Student: The target is diaminopimelate epimerase from Bacillaceae.

Target sequence: MSEDYAFRFHIKDSYPIDKPETKEAVVFTKIKTKAGDILFEGDVRVHVTSIGIFPVVKDIASAVSNKSLRQLLTAEVKRYVRPHRNFL

Starting antibody Fv, numbered sequentially along each chain: VH: QVQLVQSGAEVKETGESLNISCKVSGNVTNVDQISWVRQMPGNGLEWMGRIKIFNSETNYRPSFQGHVTISADKSTSTAYLQWRSLKASDTAMYYCARKSDYDDEETWHNEYVFIWGQGTMVTVSS VL: EIVMTQSPLTLPVTPGAPASISCRSSQSLLDSDGYNYLDWYLQKPGQSPQLLIYLASNRASGVPDRFSGSGSGTDFTLKISRVEAEDVGVYYCMQTYSNLDFGQGTRLEIK

In silico complex, binder last:
């Protein structure tokens, strides 16, 4: 069992993009360990559609290198964006 | 900590104009929306409309379209609710509300919330 | 515009007893993403409303676990497993599927 992480998110911007019924949300993201070390602080783009919420894979990969942390970050940013979806 | 601070209570007569305000503490982005909610005496909450502060894009409940004006000033992070001619039926408590990130450093975990202003009581006598 | 209908409109409850509040919407709040866009609020006497439940069943931070939300589509329920004196106030369901619409409110009273 590896170290637990904490996440903070804030939607900075949202705009339609050149895909049908898709908005791009710019999500400021901070990731820290339980010990308090900041692992990432920056923007992650998230594509918001009527059928789902899709973090931009390139931005996830750039944020963290560890595969299991990438999966966790993907899940956490989707969970954060979901209740905001209809207010973007 | 984000807060919404509304202007003070108003006592007005039928036919007068009125402008009430809702000031947002903190920085405003293009995703910041302010909703106005009416609560008539002894009654429930009623959504009136919303505005995106950054670009003034508005959306009204149809029953309020043309009866009130919602506006904003992004330089002061303030939303407004305006009447050109008040009616006695406009007597109500008016709230502004905004979705926000919960900013509790101890939890370090964003929560979906709506943050509500303290309310502005408007009394219109005939 | 989605009509939200709550029942009962007044709910007298003995302290320690359970309470249940129903909310029905005029159209489904379940979207193609599998989520129900329905929130519950409490307005205590003299206060602004506060969020209890979002997306039908998720408790907001700091909300006691005696509060729970359930339901899907057009029928939703807020339950309080053991009512306490501090729970007095008016409970609203609110849809977030398209714009916002509130139910009429349910006034919870201690009898």
């Amino acid at each position: 069992m590896s170290e637990d992480y904490a996440f903070r998110f804030h939607i900075k911007d949202s705009y339609p993009i050149d895909k049908p019924e898709t908005k791009e949300a710019v999500v400021f993201t901070k990731i820290k360990t339980k010990a308090g070390d900041i692992l990432f602080e920056g923007d992650v783009r998230v594509h918001v559609t009527s059928i789902g919420i899709f973090p931009v894979v390139k931005d996830i990969a750039s944020a963290v290198s560890n595969k299991s942390l990438r999966q966790l970050l993907t899940a956490e940013v989707k969970r954060y964006v979901r209740p905001h979806r209809n207010f973007l | 900590q984000v807060q919404l601070v509304q202007s003070g209570a108003e006592v007005k007569e039928t036919g007068e104009s009125l402008n009430i305000s809702c000031k947002v503490s903190g920085n405003v982005t293009n995703v910041d929306q302010i909703s106005w909610v009416r609560q008539m005496p002894g009654n429930g909450l009623e959504w009136m409309g919303r505005i995106k502060i950054f670009n003034s894009e508005t959306n009204y409940r149809p029953s309020f379209q043309g009866h009130v004006t919602i506006s904003a000033d992004k330089s002061t992070s303030t939303a407004y609710l305006q009447w050109r001619s008040l009616k006695a039926s406009d007597t109500a408590m008016y709230y502004c509300a905004r979705k926000s990130d919960y900013d509790d450093e101890e939890t370090w975990h964003n929560e979906y919330v709506f943050i509500w202003g303290q309310g502005t009581m408007v009394t219109v006598s005939s | 515009e989605i009509v939200m209908t709550q029942s009962p409109l007044t709910l007298p409850v003995t302290p320690g007893a359970p309470a249940s509040i129903s909310c029905r919407s005029s159209q489904s709040l379940l979207d193609s993403d599998g989520y129900n866009y329905l929130d519950w609020y409490l307005q205590k006497p003299g206060q602004s409303p506060q969020l209890l439940i979002y997306l039908a069943s998720n408790r907001a931070s700091g909300v006691p676990d005696r509060f729970s939300g359930s339901g899907s589509g057009t029928d939703f329920t807020l339950k309080i497993s053991r009512v306490e004196a501090e729970d007095v106030g008016v409970y609203y369901c609110m849809q977030t599927y398209s714009n916002l619409d509130f139910g009429q409110g349910t006034r919870l009273e201690i009898k």

Tutor: Every structure and binding outcome here comes from prediction, not measurement.

Student: What does F to P at position 114 of VH do?

Tutor: The modelled interface deteriorates. VH F114, in CDR-H3, rests against the target's F87, and the mutant has no reliable pose. Proline may remove that packing or distort the loop. The starting design stays.

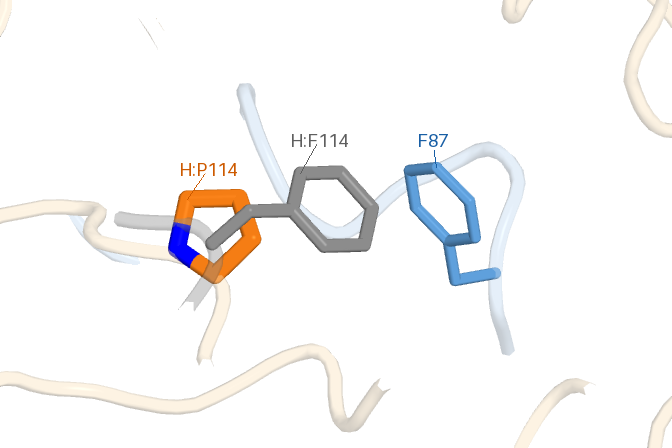
VH F to P at position 114 near target F87, with the old side chain gray, the new one orange and target residues blue. Only one of the repeated predictions is pictured each time, with dashes for its possible hydrogen bonds; the text goes by what most predictions agree on, which may be fewer bonds.

Student: And L to Y at position 55 of VL?

Tutor: That is predicted to diminish binding sharply. This CDR-L2 leucine lies against target R82 and P83. With tyrosine, no dependable pose emerges, perhaps because the larger ring lacks room.

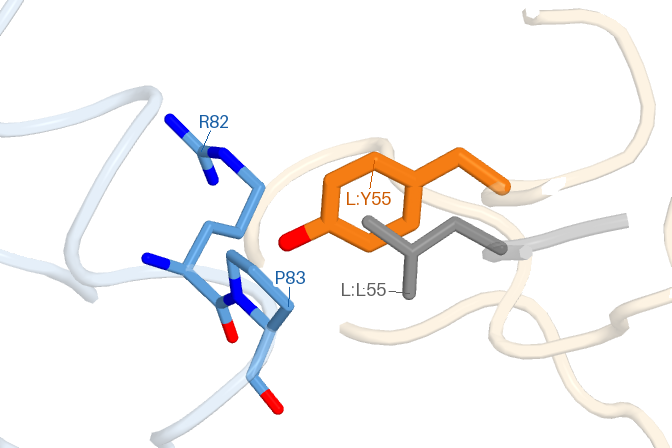
VL L to Y at position 55, with target R82 and P83.

Student: Next door in VL, what about Y to F at position 54?

Tutor: The modelled interface holds about steady. Either ring at this framework position contacts target P83, so the hydroxyl seems dispensable. The swap is not kept.

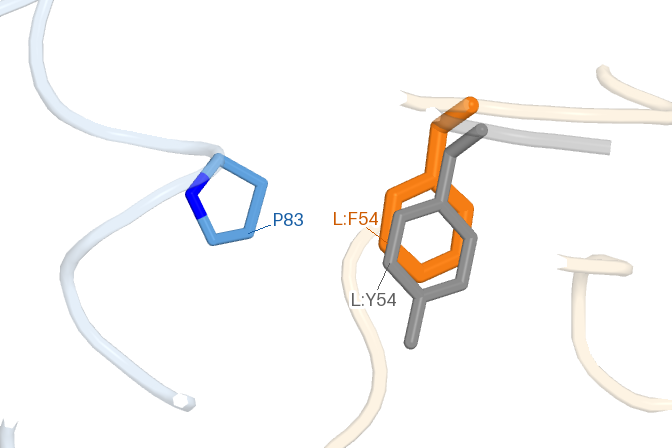
VL Y to F at position 54, with target P83.

Student: How does Q to V at position 33 of VH fare?

Tutor: It is predicted to diminish binding. This CDR-H1 glutamine touches target F87 and hydrogen-bonds to its backbone. Valine's side chain cannot make that bond, which may be why the pose becomes uncertain.

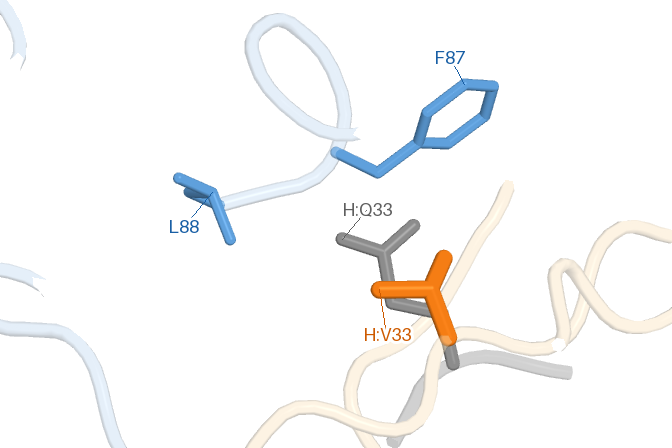
VH Q to V at position 33, with target F87 and L88.

Student: What about Y to F at position 37 of VL?

Tutor: The modelled interface deteriorates. VL Y37, in CDR-L1, hydrogen-bonds to target R85 and leans on R85 and N86. The mutant has no trustworthy pose, suggesting that the hydroxyl matters in this design.

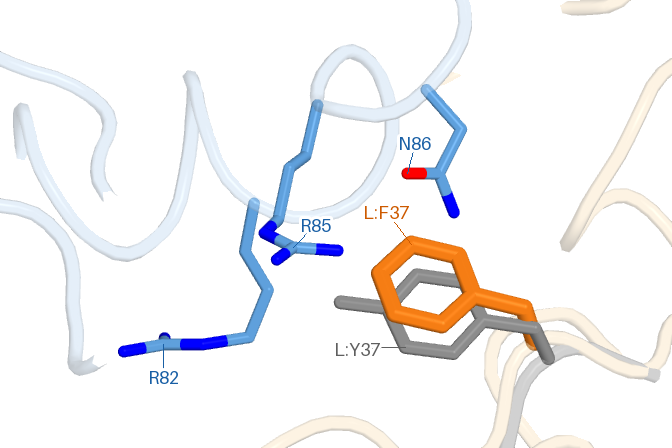
VL Y to F at position 37, with target R82, R85 and N86.

Student: And Y to E at position 37 of VL?

Tutor: Here the modelled interface deteriorates badly, again without a settled pose. Glutamate could in principle pair with target R85, but charge apparently cannot replace tyrosine's ring and hydroxyl together.

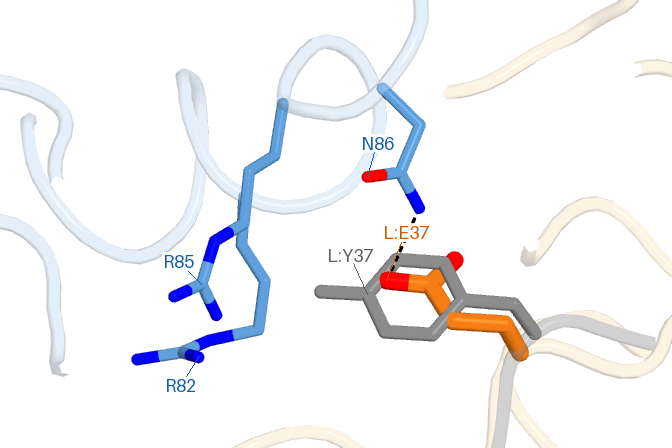
VL Y to E at position 37, with target R82, R85 and N86.

Student: What happens with D to F at position 103 of VH?

Tutor: It is predicted to boost binding. In CDR-H3, a salt bridge to target R8 gives way to packing against that arginine. VH W108 loses contact with target I31, and VH N110 with R8. Arginine offers a broad surface for a ring, which may outweigh those losses. This becomes the best design so far.

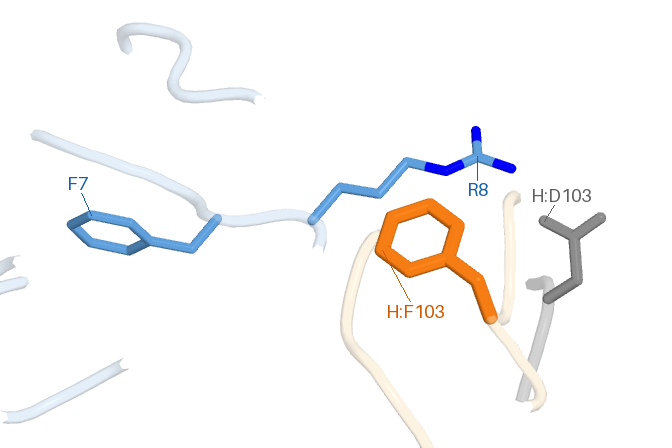
VH D to F at position 103, with target F7 and R8.

Student: On that design, what about K to P at position 99 of VH?

Tutor: The modelled interface improves, and the swap is kept. Lysine touches target H84 and F87, while proline touches only F87. The contacts do not explain the gain, though proline might stiffen the base of CDR-H3.

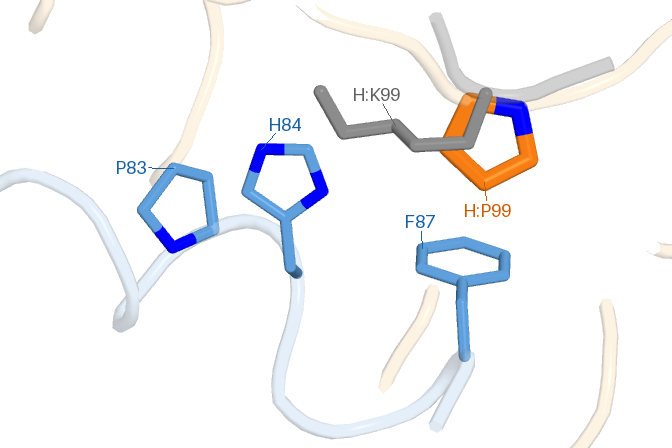
VH K to P at position 99, with target P83, H84 and F87.

Student: And T to H at position 96 of VL?

Tutor: This is predicted to boost binding, so it carries forward too. Both residues at this CDR-L3 position hydrogen-bond through their backbone to target N86 and pack against F87. Elsewhere, VH D101 loses its bond to target H10. Histidine's ring may fit F87 better, but the contacts leave that open.

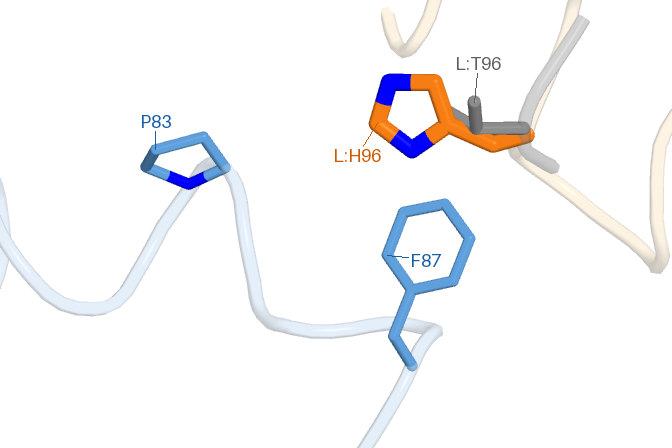
VL T to H at position 96, with target P83 and F87.

Student: What if D to E at position 101 of VH comes with Y to D at position 35 of VL?

Tutor: The modelled interface deteriorates relative to the best design so far. In CDR-H3, D101 packs and hydrogen-bonds with target Y80 and H84, whereas glutamate keeps Y80 and trades H84 for a bond to H10. In CDR-L1, the new aspartate adds a salt bridge to target R82, which tyrosine only lies against. VL D33 loses its own bridge to R82, turning to target K78 and the I53 backbone, and VH R50 reaches the N86 backbone. New polar contacts evidently guarantee nothing, and neither swap can be blamed alone.

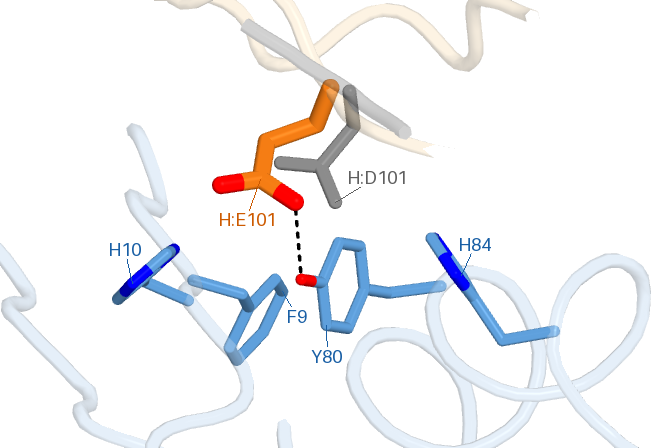
VH D to E at position 101, with target F9, H10, Y80 and H84.

Student: How about Q to T at position 33 of VH?

Tutor: The modelled interface is essentially unchanged, and glutamine stays. Threonine loses the packing on target F87 but retains the bond to its backbone. VH R50 and K52 gain bonds to the target backbone at N86 and S14, while VH N30 loses its bond to D13. Since valine is similar in shape, threonine's hydroxyl probably makes the difference.

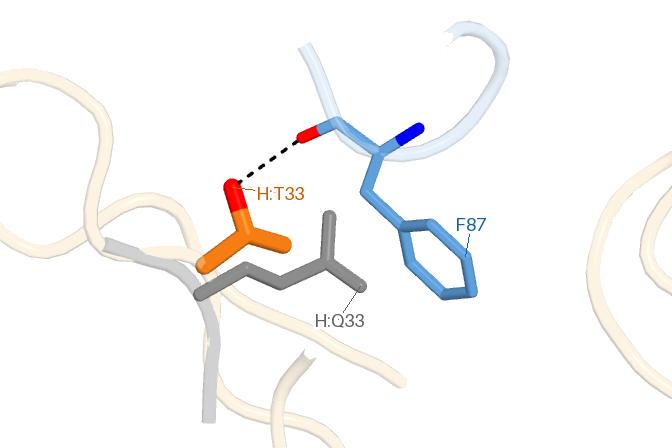
VH Q to T at position 33, with target F87.

Student: What does Y to R at position 37 of VL do?

Tutor: It is predicted to diminish binding greatly. Arginine still touches target R85 and bonds to the R82 backbone, but tyrosine's bond to R85 is replaced by like charges sitting close together. The pose shifts, and VL D33 loses its bridge to R82. Repulsion plausibly adds to the cost of losing tyrosine.

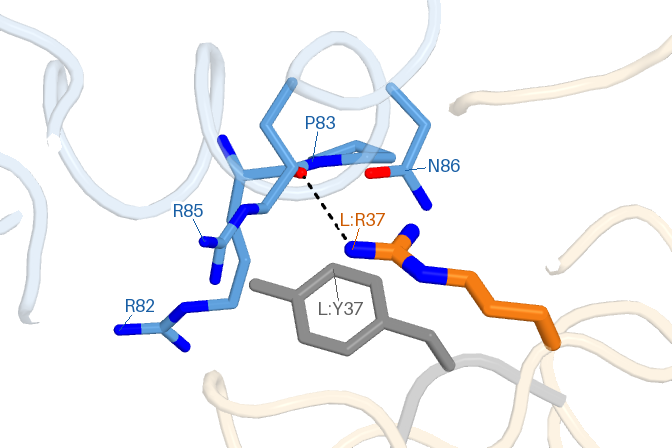
VL Y to R at position 37, with target R82, P83, R85 and N86.

Student: And in VH, Q to I at position 33 with D to S at position 101?

Tutor: The modelled interface deteriorates severely, with no credible pose. Isoleucine cannot supply glutamine's bond to the target F87 backbone, and serine may be too short to engage Y80 and H84 as aspartate does. Their shares of the loss cannot be separated.

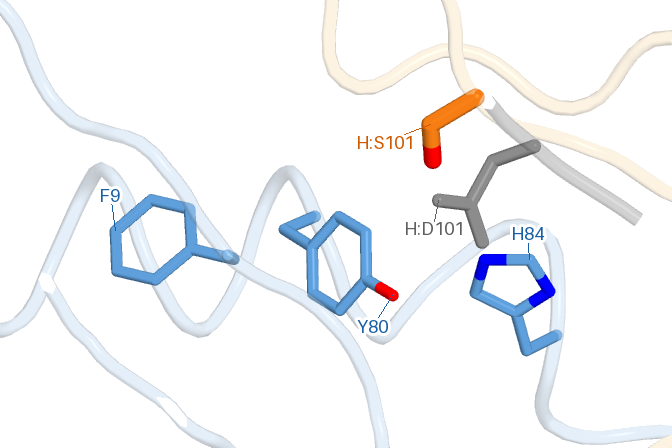
VH D to S at position 101, with target F9, Y80 and H84.

Student: What about E to R at position 105 of VH?

Tutor: That swap is predicted to diminish binding steeply. This CDR-H3 glutamate forms a salt bridge with target R8. The mutant's pose is unresolved, but reversing the charge probably turns attraction into repulsion.

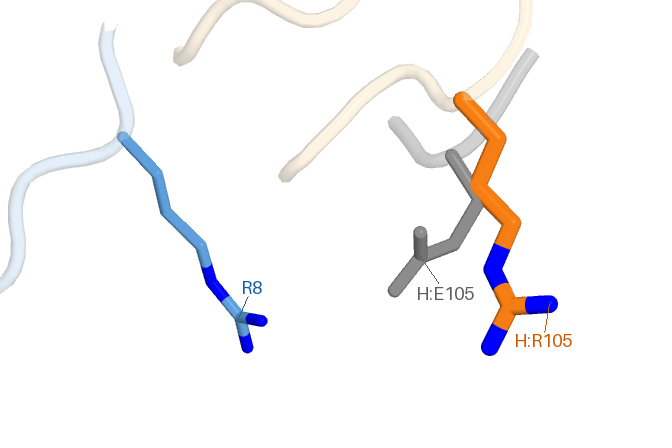
VH E to R at position 105, with target R8.

Student: How does S to T at position 100 of VH do alongside Y to F at position 35 of VL?

Tutor: The modelled interface deteriorates greatly. Serine and threonine in CDR-H3 each only graze target H84, and both VL rings lie against R82, so the contacts offer no explanation.

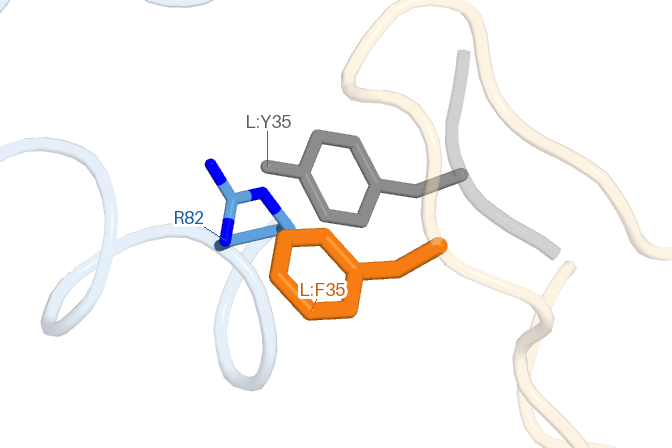
VL Y to F at position 35, with target R82.

Student: And S to T at position 100 of VH alone?

Tutor: By itself, it is predicted to diminish binding heavily. The faint contact with target H84 fades and the pose moves. VH N30 loses its bond to target D13, and VH K52 its bond to the L88 backbone. The extra methyl may disturb the loop's shape. This swap could account for the previous mutant, leaving the effect of VL F35 unknown.

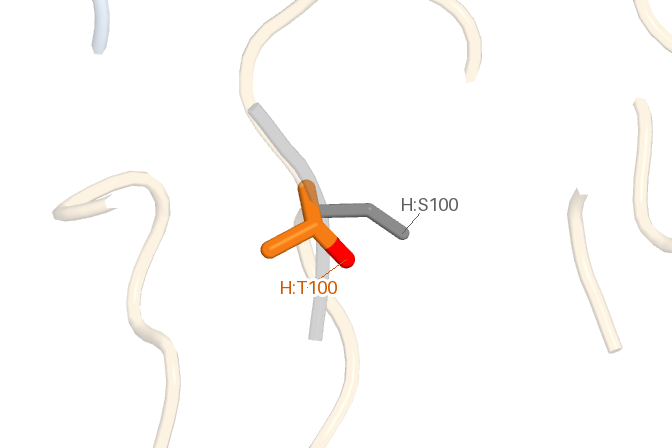
VH S to T at position 100, with the old binder laid onto the new pose and no target residue near enough to draw.

Student: What about D to F at position 33 of VL?

Tutor: The modelled interface deteriorates. This CDR-L1 aspartate bridges to target R82 and R85, while phenylalanine settles against I51, G52 and F54. The bonds from VH K52 to target L88 and VL Y37 to R85 also vanish. Nonpolar packing seems a poor trade for an acid beside this basic patch.

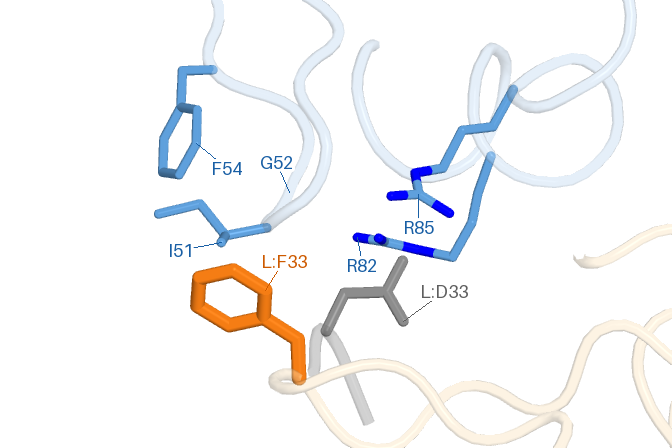
VL D to F at position 33, with target I51, G52, F54, R82 and R85.

Student: And F to M at position 114 of VH with D to E at position 33 of VL?

Tutor: The modelled interface improves, and both swaps are kept. Methionine preserves the packing on target F87. Glutamate bridges to target K78 and R82 instead of R82 and R85, bonds to the I53 backbone and packs against G52 and R82. VL D31 moves its bridge from R85 to R82, and VL Y37 loses its bond to R85, so that bond is not always essential. Glutamate's longer reach may help, but neither swap can be credited alone.

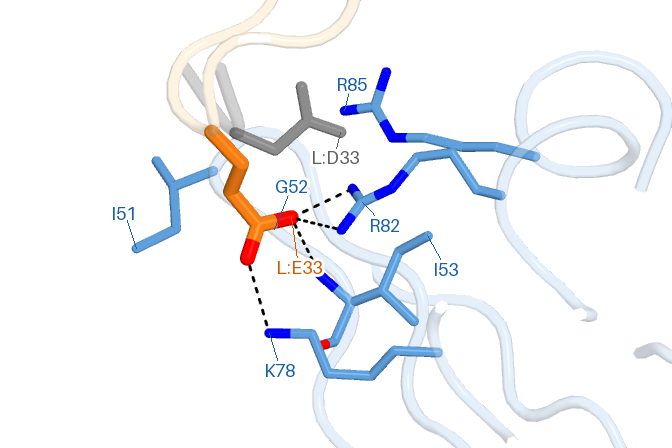
VL D to E at position 33, with target I51, G52, I53, K78, R82 and R85.

Student: Which design comes out best overall?

Tutor: That last mutant, with VH P99, F103 and M114 and VL E33 and H96. Its modelled interface is confidently placed and greatly improved over the start.

Final sequence: VH: QVQLVQSGAEVKETGESLNISCKVSGNVTNVDQISWVRQMPGNGLEWMGRIKIFNSETNYRPSFQGHVTISADKSTSTAYLQWRSLKASDTAMYYCARPSDYFDEETWHNEYVMIWGQGTMVTVSS VL: EIVMTQSPLTLPVTPGAPASISCRSSQSLLDSEGYNYLDWYLQKPGQSPQLLIYLASNRASGVPDRFSGSGSGTDFTLKISRVEAEDVGVYYCMQHYSNLDFGQGTRLEIK

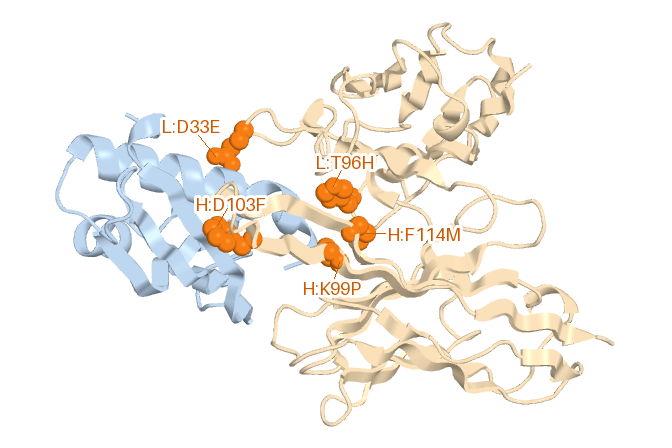
The final complex, with the target pale blue, the binder pale orange and side chains that differ from the start as orange spheres.

Student: So what does this target want from a binder?

Tutor: The predictions favor surrounding target F87 with packing side chains, here VH P99 and M114 and VL H96 and L100, with a hydrogen-bond donor at VH 33 for its backbone. Near target K78, R82, P83 and R85, they favor an acid at VL 33, tyrosine at VL 37, an aromatic ring at VL 54 and leucine at VL 55.

At target R8, they favor a ring at VH 103 and an acid at VH 105. VH W108 and N110 cover the surrounding strand, D101 meets target Y80 and H84, and N30 and V31 sit at target D13, though none of these is changed alone.

The predictions argue against arginine facing the target's arginines, nonpolar residues at position 33 of either chain, proline at VH 114, tyrosine at VL 55 and even the small step from serine to threonine at VH 100.